# Changes to a minibinder against a MerR family regulator

The binder covers a two-part surface on a MerR family transcriptional regulator from Lactobacillaceae. One part is a helix bearing threonine, tyrosine and charged side chains, together with the loop leading into it. The other presents a lysine, a serine and an isoleucine.

Target sequence: MQIGEFSRQTDLTIDTLRYYEEVGLLRPTRTAGNHRQYQSKDIDWVNFLKRLKQTGMSIRNMQRYAQLRYIGNQTIPERLILLQKQEAQLNDLMVATQANLDFLHQKMTTYHEMQESDFESH

Starting binder, 66 residues: DDDPNMTLEDAESRLRIAYGAYTNDGLFPNAEDRRFVAEALRRLNRRFGFTGESAERYEAFIAALQ

The predicted pose of the binder on its target:
């Protein structure tokens, strides 16, 4: 399929798909007419890249992941290291988010106790 | 930036494409990615010297990436 249909099926703009190609995340072939050609398996690859980006993975690390993937299955151990690093960053974010929630919960508990204490005093 | 045969027109296309990815899809949401893109664009501008509409887009985009 060509870039217009691929853009529709991946829900990414043509500019984003061209950017992915420029930075090495996506490597479409060319037709005899010099048009970009994408395969159905490229849809799955782009959807995976979108999920990696949603984890907060940087473009630089996504470039390294893509480079390793295009080399072949022998690079799976190195790709796992990149994914484990991203997992650690997400775990750190979860811990920080939980601490912020605990802070808010503690404050709300204090205010609820003050409201109940006022009722009890009266 | 690694291509010795790159032209000013190629650099202007890269600027337009990156800007479109940013404005249409929010491609650079964190500081690391913003620095990565800004550094790449600054290298292109140092090598080629954007002028006219491209210079205006470059300056606006660099400011937005800060």
């Amino acid at each position: 399929m060509q870039i217009g249909e691929f853009s529709r099926q991946t829900d990414l703009t043509i500019d984003t798909l061209r950017y992915y190609e420029e930075v090495g995340l996506l490597r479409p072939t060319r037709t005899a007419g010099n048009h970009r050609q994408y395969q159905s398996k490229d849809i799955d690859w782009v959807n995976f890249l979108k999920r990696l980006k949603q984890t907060g993975m940087s473009i630089r690390n996504m470039q390294r992941y893509a480079q390793l993937r295009y080399i072949g299955n022998q690079t799976i151990p190195e790709r796992l290291i990149l994914l484990q690093k991203q997992e650690a960053q997400l775990n750190d974010l979860m811990v920080a988010t939980q601490a912020n929630l605990d802070f808010l919960h503690q404050k709300m508990t204090t205010y609820h106790e003050m409201q109940e204490s006022d009722f009890e005093s009266h | 930036d690694d291509d010795p045969n790159m032209t000013l027109e190629d650099a202007e296309s890269r600027l337009r494409i990156a800007y479109g990815a940013y404005t249409n899809d929010g491609l650079f949401p964190n500081a690391e990615d913003r620095r990565f893109v800004a550094e790449a664009l600054r290298r292109l501008n140092r090598r080629f010297g954007f002028t006219g509409e491209s210079a205006e887009r470059y300056e606006a985009f660099i400011a937005a990436l800060q």

Binder helix 1 lies along target T13, T16, R18, Y19 and E22. The following loop covers target Y19, Y20 and I59, and helix 2 meets target K53, S58 and I59. All structures are predicted, and every outcome reflects a model's scoring of the interface rather than a measurement. Each variant is compared with the parent sequence, meaning the best design so far.

## 1. R14S and A21M

In binder helix 1, R14 rests against target E22 and A21 against target T16. The variant ranks lower, and the parent sequence stays. The binder adopts a different pose, with M21 against target R64, I81 and L82, and S14 grazing target L68, I71, T75 and E78. Methionine may be too large for the original site, although the two changes are not separated.

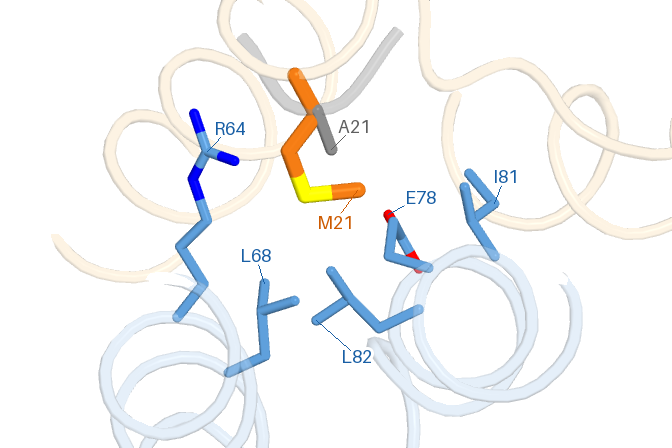
A21M near target R64, I81 and L82, with the old binder laid onto the new pose (old side chain gray, new one orange, target residues blue). Only one of the repeated predictions is pictured each time, with dashes for its possible hydrogen bonds; the discussion ignores those that don't recur across predictions.

## 2. D25A and E32L

Binder D25 hydrogen bonds to target T13 and T16, including the T13 backbone, while binder E32 hydrogen bonds to target S58. Replacing both is computed to be strongly unfavorable. No reliable pose emerges. Neither new side chain can form hydrogen bonds, which probably matters, but the cost cannot be assigned to one position.

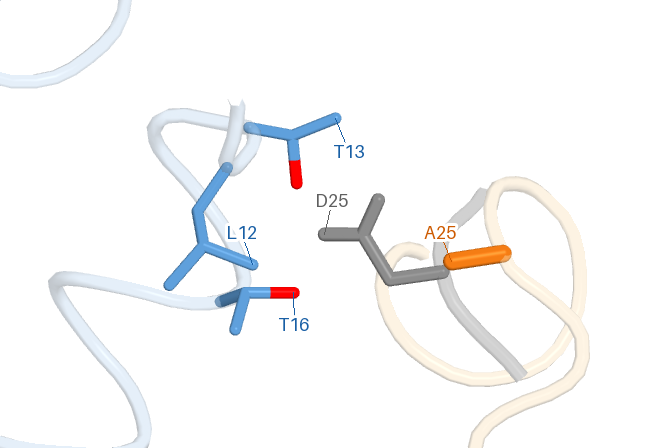
D25A superimposed on the earlier pose, with target L12, T13 and T16.

## 3. D33Y

D33, in binder helix 2, forms a salt bridge with target K53, lies against target S58 and I59, and hydrogen bonds to the I59 backbone. Tyrosine here is far inferior by the score, and the model cannot place the binder confidently. A short carboxylate seems suited to serving both the lysine and the backbone, which a large neutral ring cannot readily do.

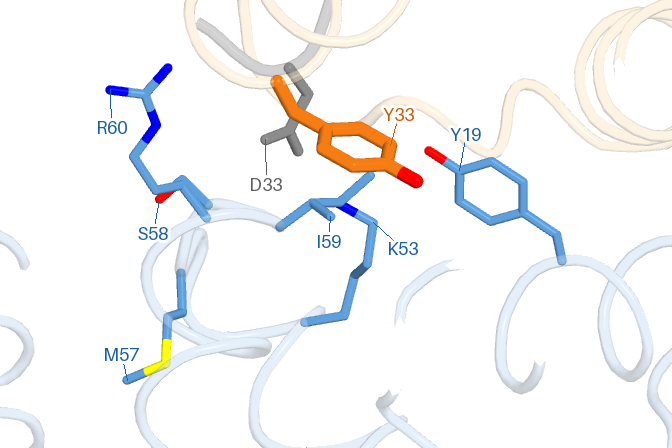
D33Y laid onto the earlier pose, near target K53, S58 and I59.

## 4. P29E

P29, in the binder loop, only brushes target K53. The change is predicted to improve binding, and E29 enters the parent sequence. The glutamate has no persistent target contact, so contacts do not explain the gain. Altered loop flexibility or a distant attraction to target K53 are possibilities.

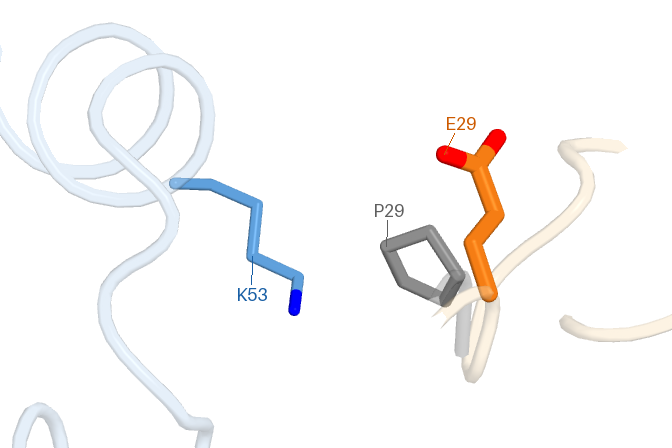
P29E with target K53.

## 5. N30S and D33M

Binder loop residue N30 makes glancing contact with target K53 and G56, while binder D33 links target K53 and the I59 backbone. This variant ranks far lower and has no dependable pose. Methionine, like tyrosine, removes the charge at position 33. That is a plausible cause, though N30S may contribute.

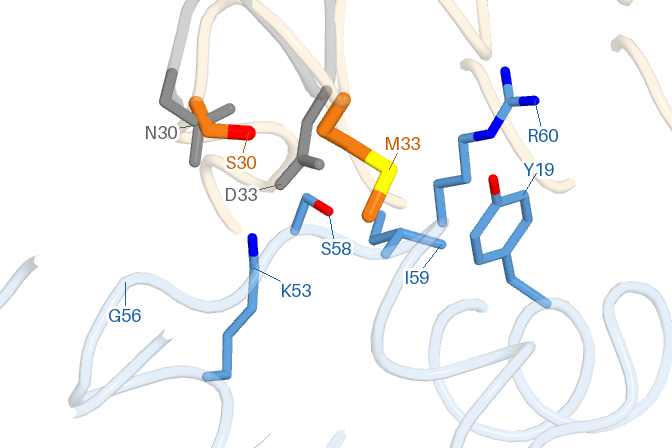
D33M and N30S on the earlier pose, with target K53, G56, S58 and I59.

## 6. F28T

From the binder loop, F28 contacts both target Y19 and I59. Threonine is predicted to impair binding severely, and the binder's placement becomes uncertain. The phenyl ring probably provides a nonpolar bridge between the two parts of the site, a gap that a small polar side chain cannot span.

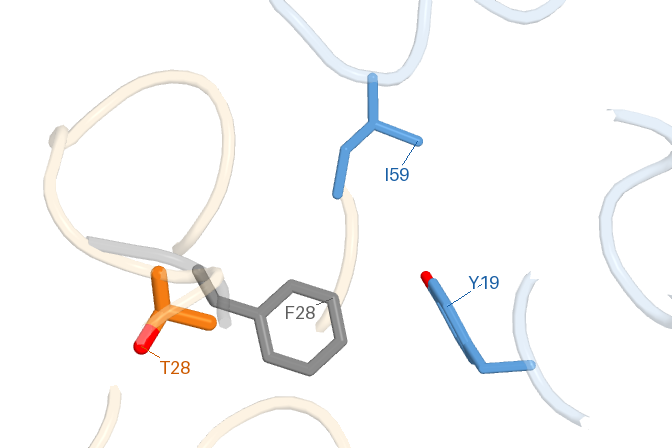
F28T with target Y19 and I59.

## 7. A21Y

The methyl group of binder A21 sits against target T16. The computed effect of tyrosine is highly unfavorable, with no trustworthy pose. Taken with the A21M variant, this suggests that helix 1 approaches the target too closely here to accommodate a large side chain.

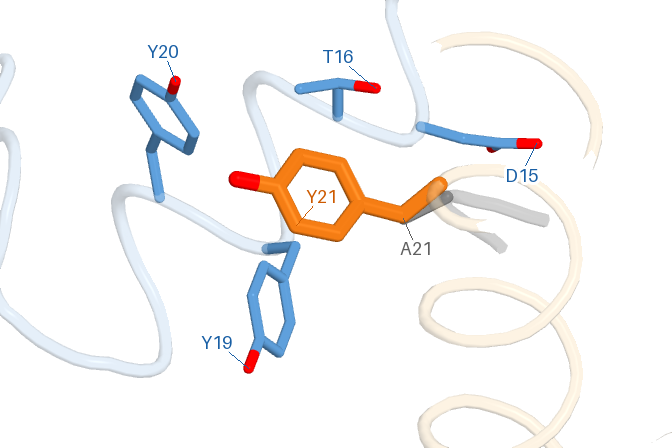
A21Y among target D15, T16, Y19 and Y20.

## 8. G20R

G20, in binder helix 1, scarcely reaches target D15. The arginine variant is inferior by the score. R20 lies against target D15 but also comes close to target R18, and binder D25 loses its hydrogen bond to the target T13 backbone. Repulsion between the arginines and the lost bond may together outweigh the added contact.

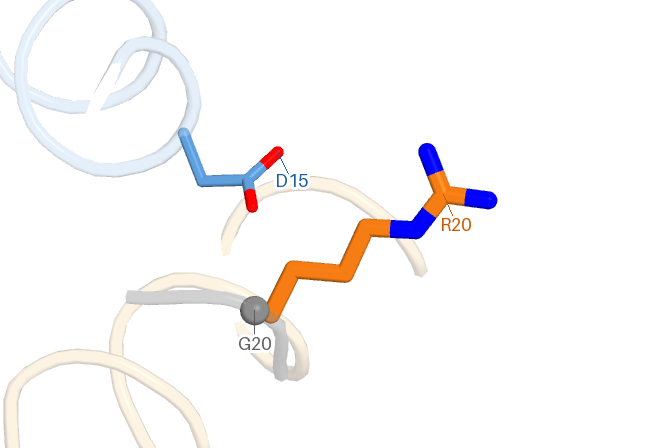
G20R beside target D15.

## 9. A18P and F36I

A18 in binder helix 1 touches target Y19, and F36 in helix 2 covers target I59 and R60. The pair ranks far below the parent sequence, and no clear binding arrangement is predicted. Proline could distort helix 1, while isoleucine may lack the reach of the phenyl ring. Either could account for the drop.

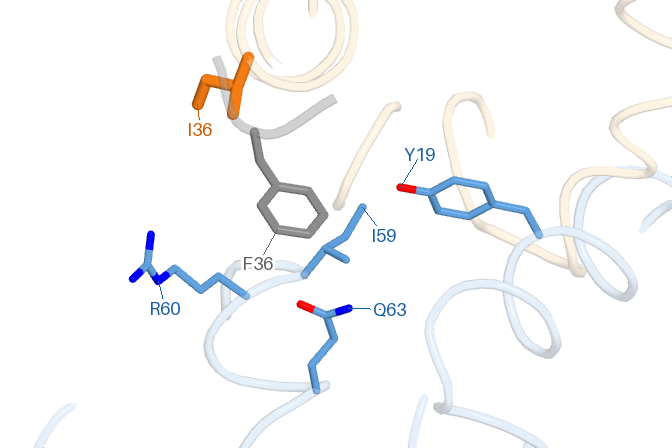
F36I overlaid on the earlier pose, with target Y19, I59, R60 and Q63.

## 10. L27A

Binder loop residue L27 leans on target Y19. Shortening it to alanine is expected to impair binding greatly. The model no longer settles on a pose. Because this change is made alone, it points to the nonpolar bulk of leucine as an important cover for the tyrosine, and perhaps as a support for the loop.

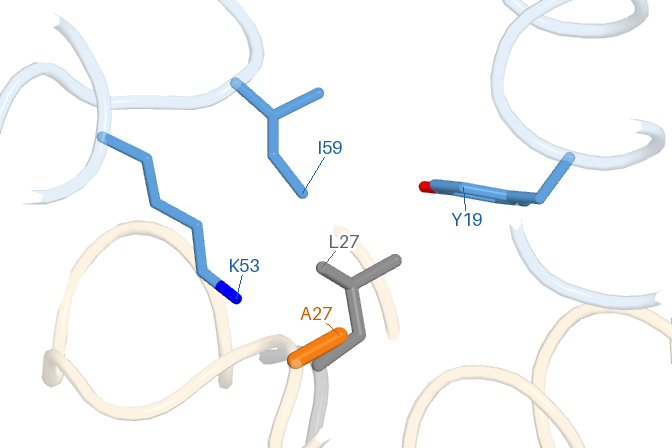
L27A with target Y19, K53 and I59.

## 11. R14N and I17E

Binder R14 contacts target E22, and I17, a helical turn away, lies across target R18, Y19 and E22. The variant ranks about level with the parent sequence and is not carried forward. N14 keeps the contact with target E22 and adds a hydrogen bond, while E17 still meets target R18 and Y19. This end of the interface appears to tolerate polar residues, although opposing effects could be cancelling.

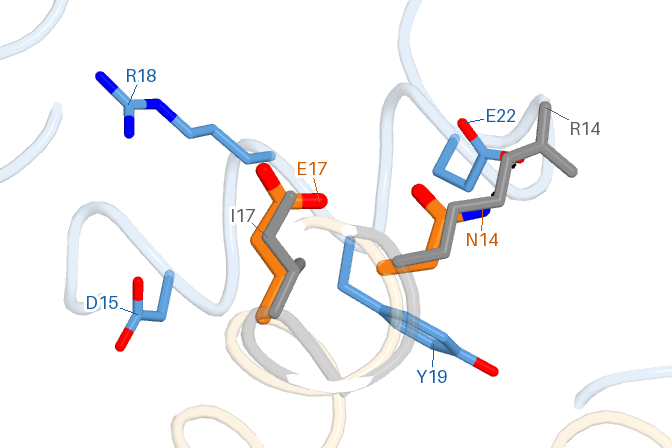
I17E and R14N with target D15, R18, Y19 and E22.

## 12. D25Y and F28H

Binder D25 makes hydrogen bonds with target T13 and T16, and binder F28 spans target Y19 and I59. By the score, the variant is much inferior. Its pose is too uncertain to assign contacts. Tyrosine probably cannot reproduce the compact bonding geometry of aspartate, and histidine is a smaller, more polar ring than phenylalanine, so both changes may be costly.

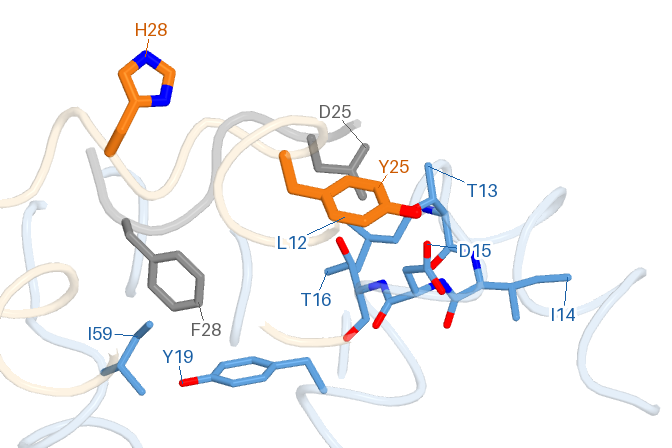
D25Y and F28H on the earlier pose, near target T13, T16, Y19 and I59.

## 13. A18Q and L27F

Binder A18 and L27 both touch target Y19, from helix 1 and the loop respectively. Enlarging both is computed to be very unfavorable, and the binder finds no well-defined position. Crowding around the tyrosine is a reasonable inference, but it is unclear which side chain would be responsible.

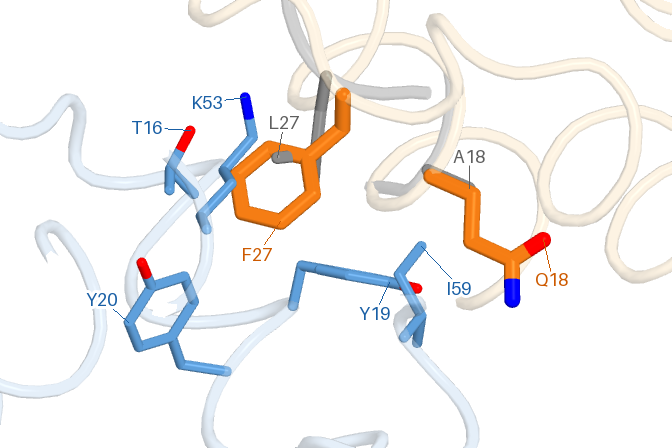
L27F and A18Q around target T16, Y19, Y20 and I59.

## 14. A18W and D25H

In the parent sequence, A18 rests on target Y19 and D25 hydrogen bonds to target T13 and T16. The variant ranks much lower. W18 contacts target Y19 and V23 and hydrogen bonds to target E22, but binder I17 loses its contact with Y19. H25 lies against target L12 without the threonine hydrogen bonds. The tryptophan's new contacts apparently cannot make up for these losses.

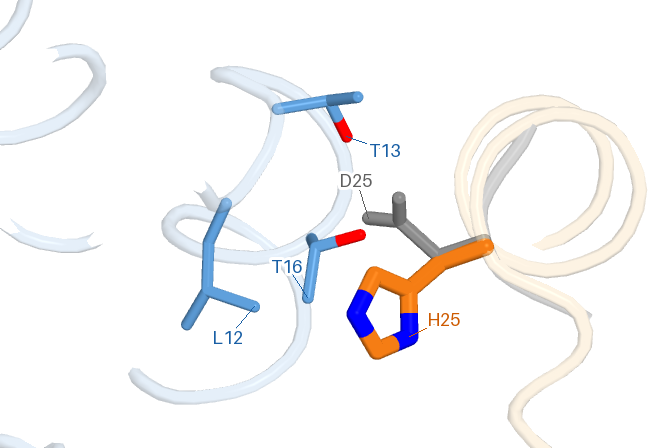
D25H with target L12, T13 and T16.

## 15. I17T and R35A

Binder I17 contacts target R18, Y19 and E22, whereas R35 in binder helix 2 has no lasting target contact. The pair is computed to be favorable, and both changes join E29 in the parent sequence. T17 keeps the isoleucine's partners and adds target D15, while A35 has no steady partner on the target. A small polar residue may suit these charged surroundings, but an indirect benefit from R35A is also possible.

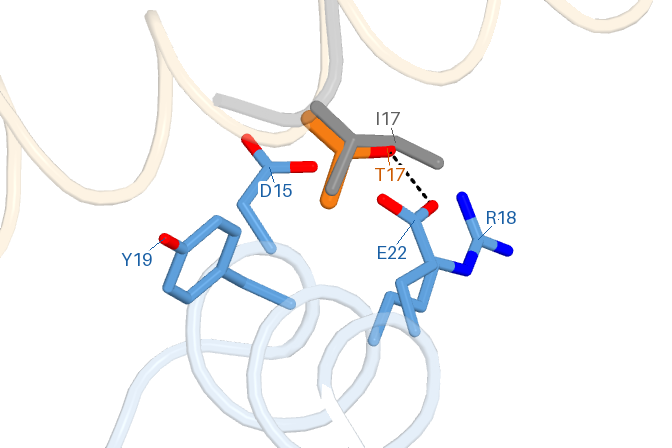
I17T with target D15, R18, Y19 and E22.

## 16. S13L and N24P

Both positions lie in binder helix 1, where S13 makes no consistent target contact and N24 touches target T13. A large impairment of binding is predicted, with no reliable pose. Proline lacks the backbone NH used in helical hydrogen bonding and may displace neighboring binder D25. An effect of S13L cannot be excluded.

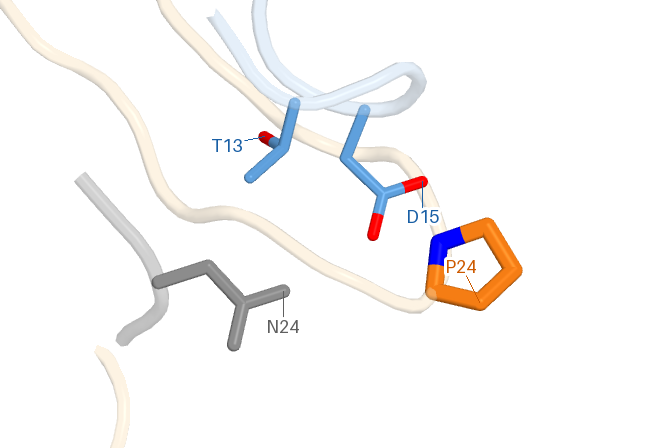
N24P laid onto the earlier pose, with target T13 and D15.

## 17. A21F and L27A

Binder A21 sits against target T16, and binder L27 now contacts target Y19 and Y20. This combination is far inferior by the score and leaves the binder's position unresolved. L27A already ranks far lower alone, so the result says little about phenylalanine, though it is consistent with limited room at position 21.

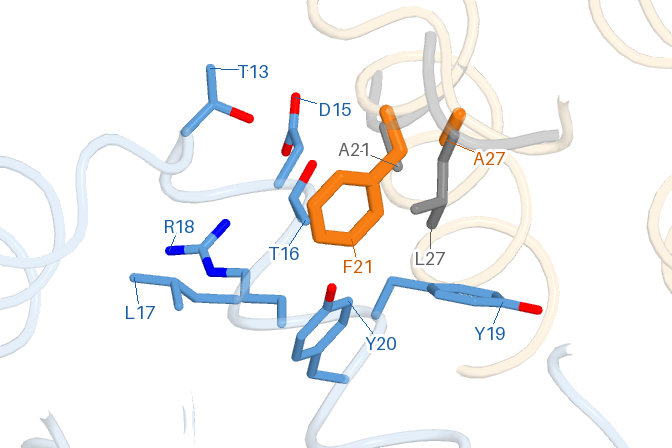
A21F and L27A on the earlier pose, near target T16, Y19 and Y20.

## 18. L27E and F28Y

In the binder loop, L27 covers target Y19 and Y20, and F28 covers target Y19 and I59. Together the changes are computed to be strongly unfavorable. The complex cannot be modelled with confidence. Both add polar groups to a largely nonpolar contact, where burying a carboxylate or hydroxyl is likely to be costly.

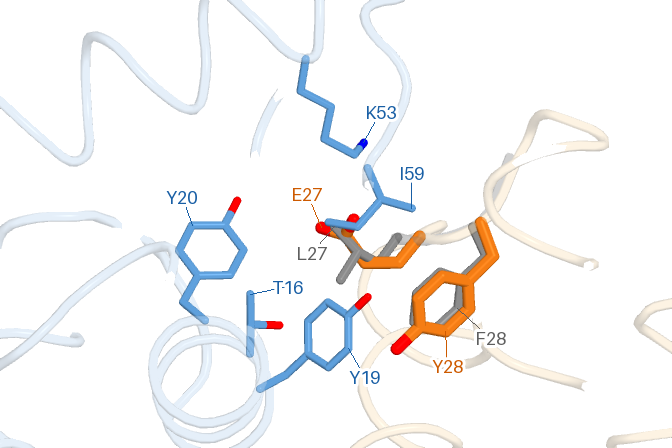
L27E and F28Y with target Y19, Y20, K53 and I59.

## 19. T17Y and A40P

Binder T17 touches target D15, R18, Y19 and E22, while A40 in binder helix 2 has no stable target contact. The variant ranks higher, and both changes are kept. Y17 lies against target D15, R18 and Y19 and hydrogen bonds to R18. Binder A21 and V37 gain contact with target Y19, while binder L27 loses target Y20. The new hydrogen bond and fuller packing around target Y19 may explain the gain. P40 makes no regular target contact but could reshape helix 2, so neither change can take sole credit.

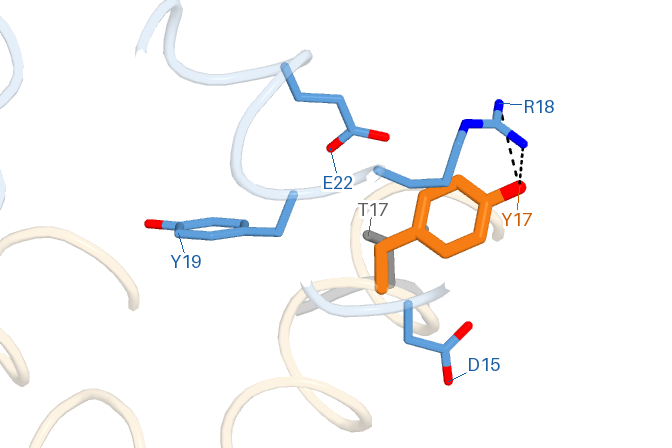
T17Y with target D15, R18, Y19 and E22.

## The final design and what the target wants

The best design is variant 19, which carries I17Y, P29E, R35A and A40P relative to the start. It ranks far higher than the starting binder, and its interface is predicted with confidence.

Final sequence: DDDPNMTLEDAESRLRYAYGAYTNDGLFENAEDRAFVAEPLRRLNRRFGFTGESAERYEAFIAALQ

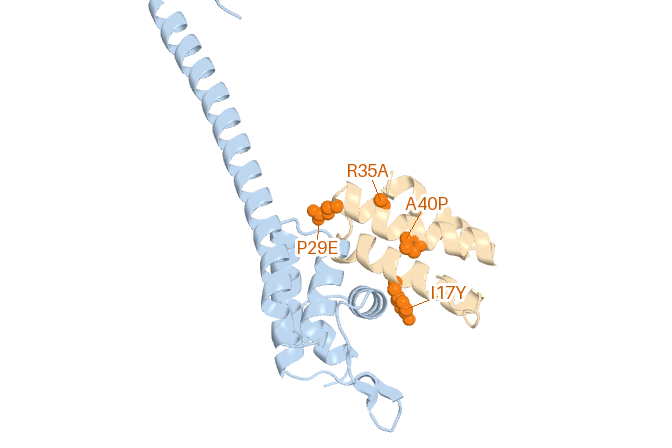
The final complex, with the target pale blue, the binder pale orange and the side chains that differ from the start as orange spheres.

The predictions favor a nonpolar center over target Y19 and I59. Leucine at binder position 27 and phenylalanine at 28 supply it, and single changes support the importance of each. Binder F36 and V37 extend this cover, although their separate contributions are untested. Beside them, alanine is favored at binder position 21 and probably at 18, where the evidence comes only from paired changes.

Short acidic side chains are favored on either side of this center. Binder D33 engages target K53 and the I59 backbone, with binder E32 bonding to target S58 nearby. Binder D25 hydrogen bonds to target T13 and T16, and every variant replacing it ranks far lower, though each carries a second change. There is more freedom at binder position 17, which faces target D15 and R18. Polar residues are tolerated there, and the best design uses a tyrosine that both packs and hydrogen bonds.

The predictions argue against removing either aspartate, shrinking the loop's nonpolar pair or making it polar, and adding bulk at binder positions 18 and 21. They also disfavor a positive charge at binder position 20, close to target R18, and, less certainly, proline along the contacting stretch of helix 1.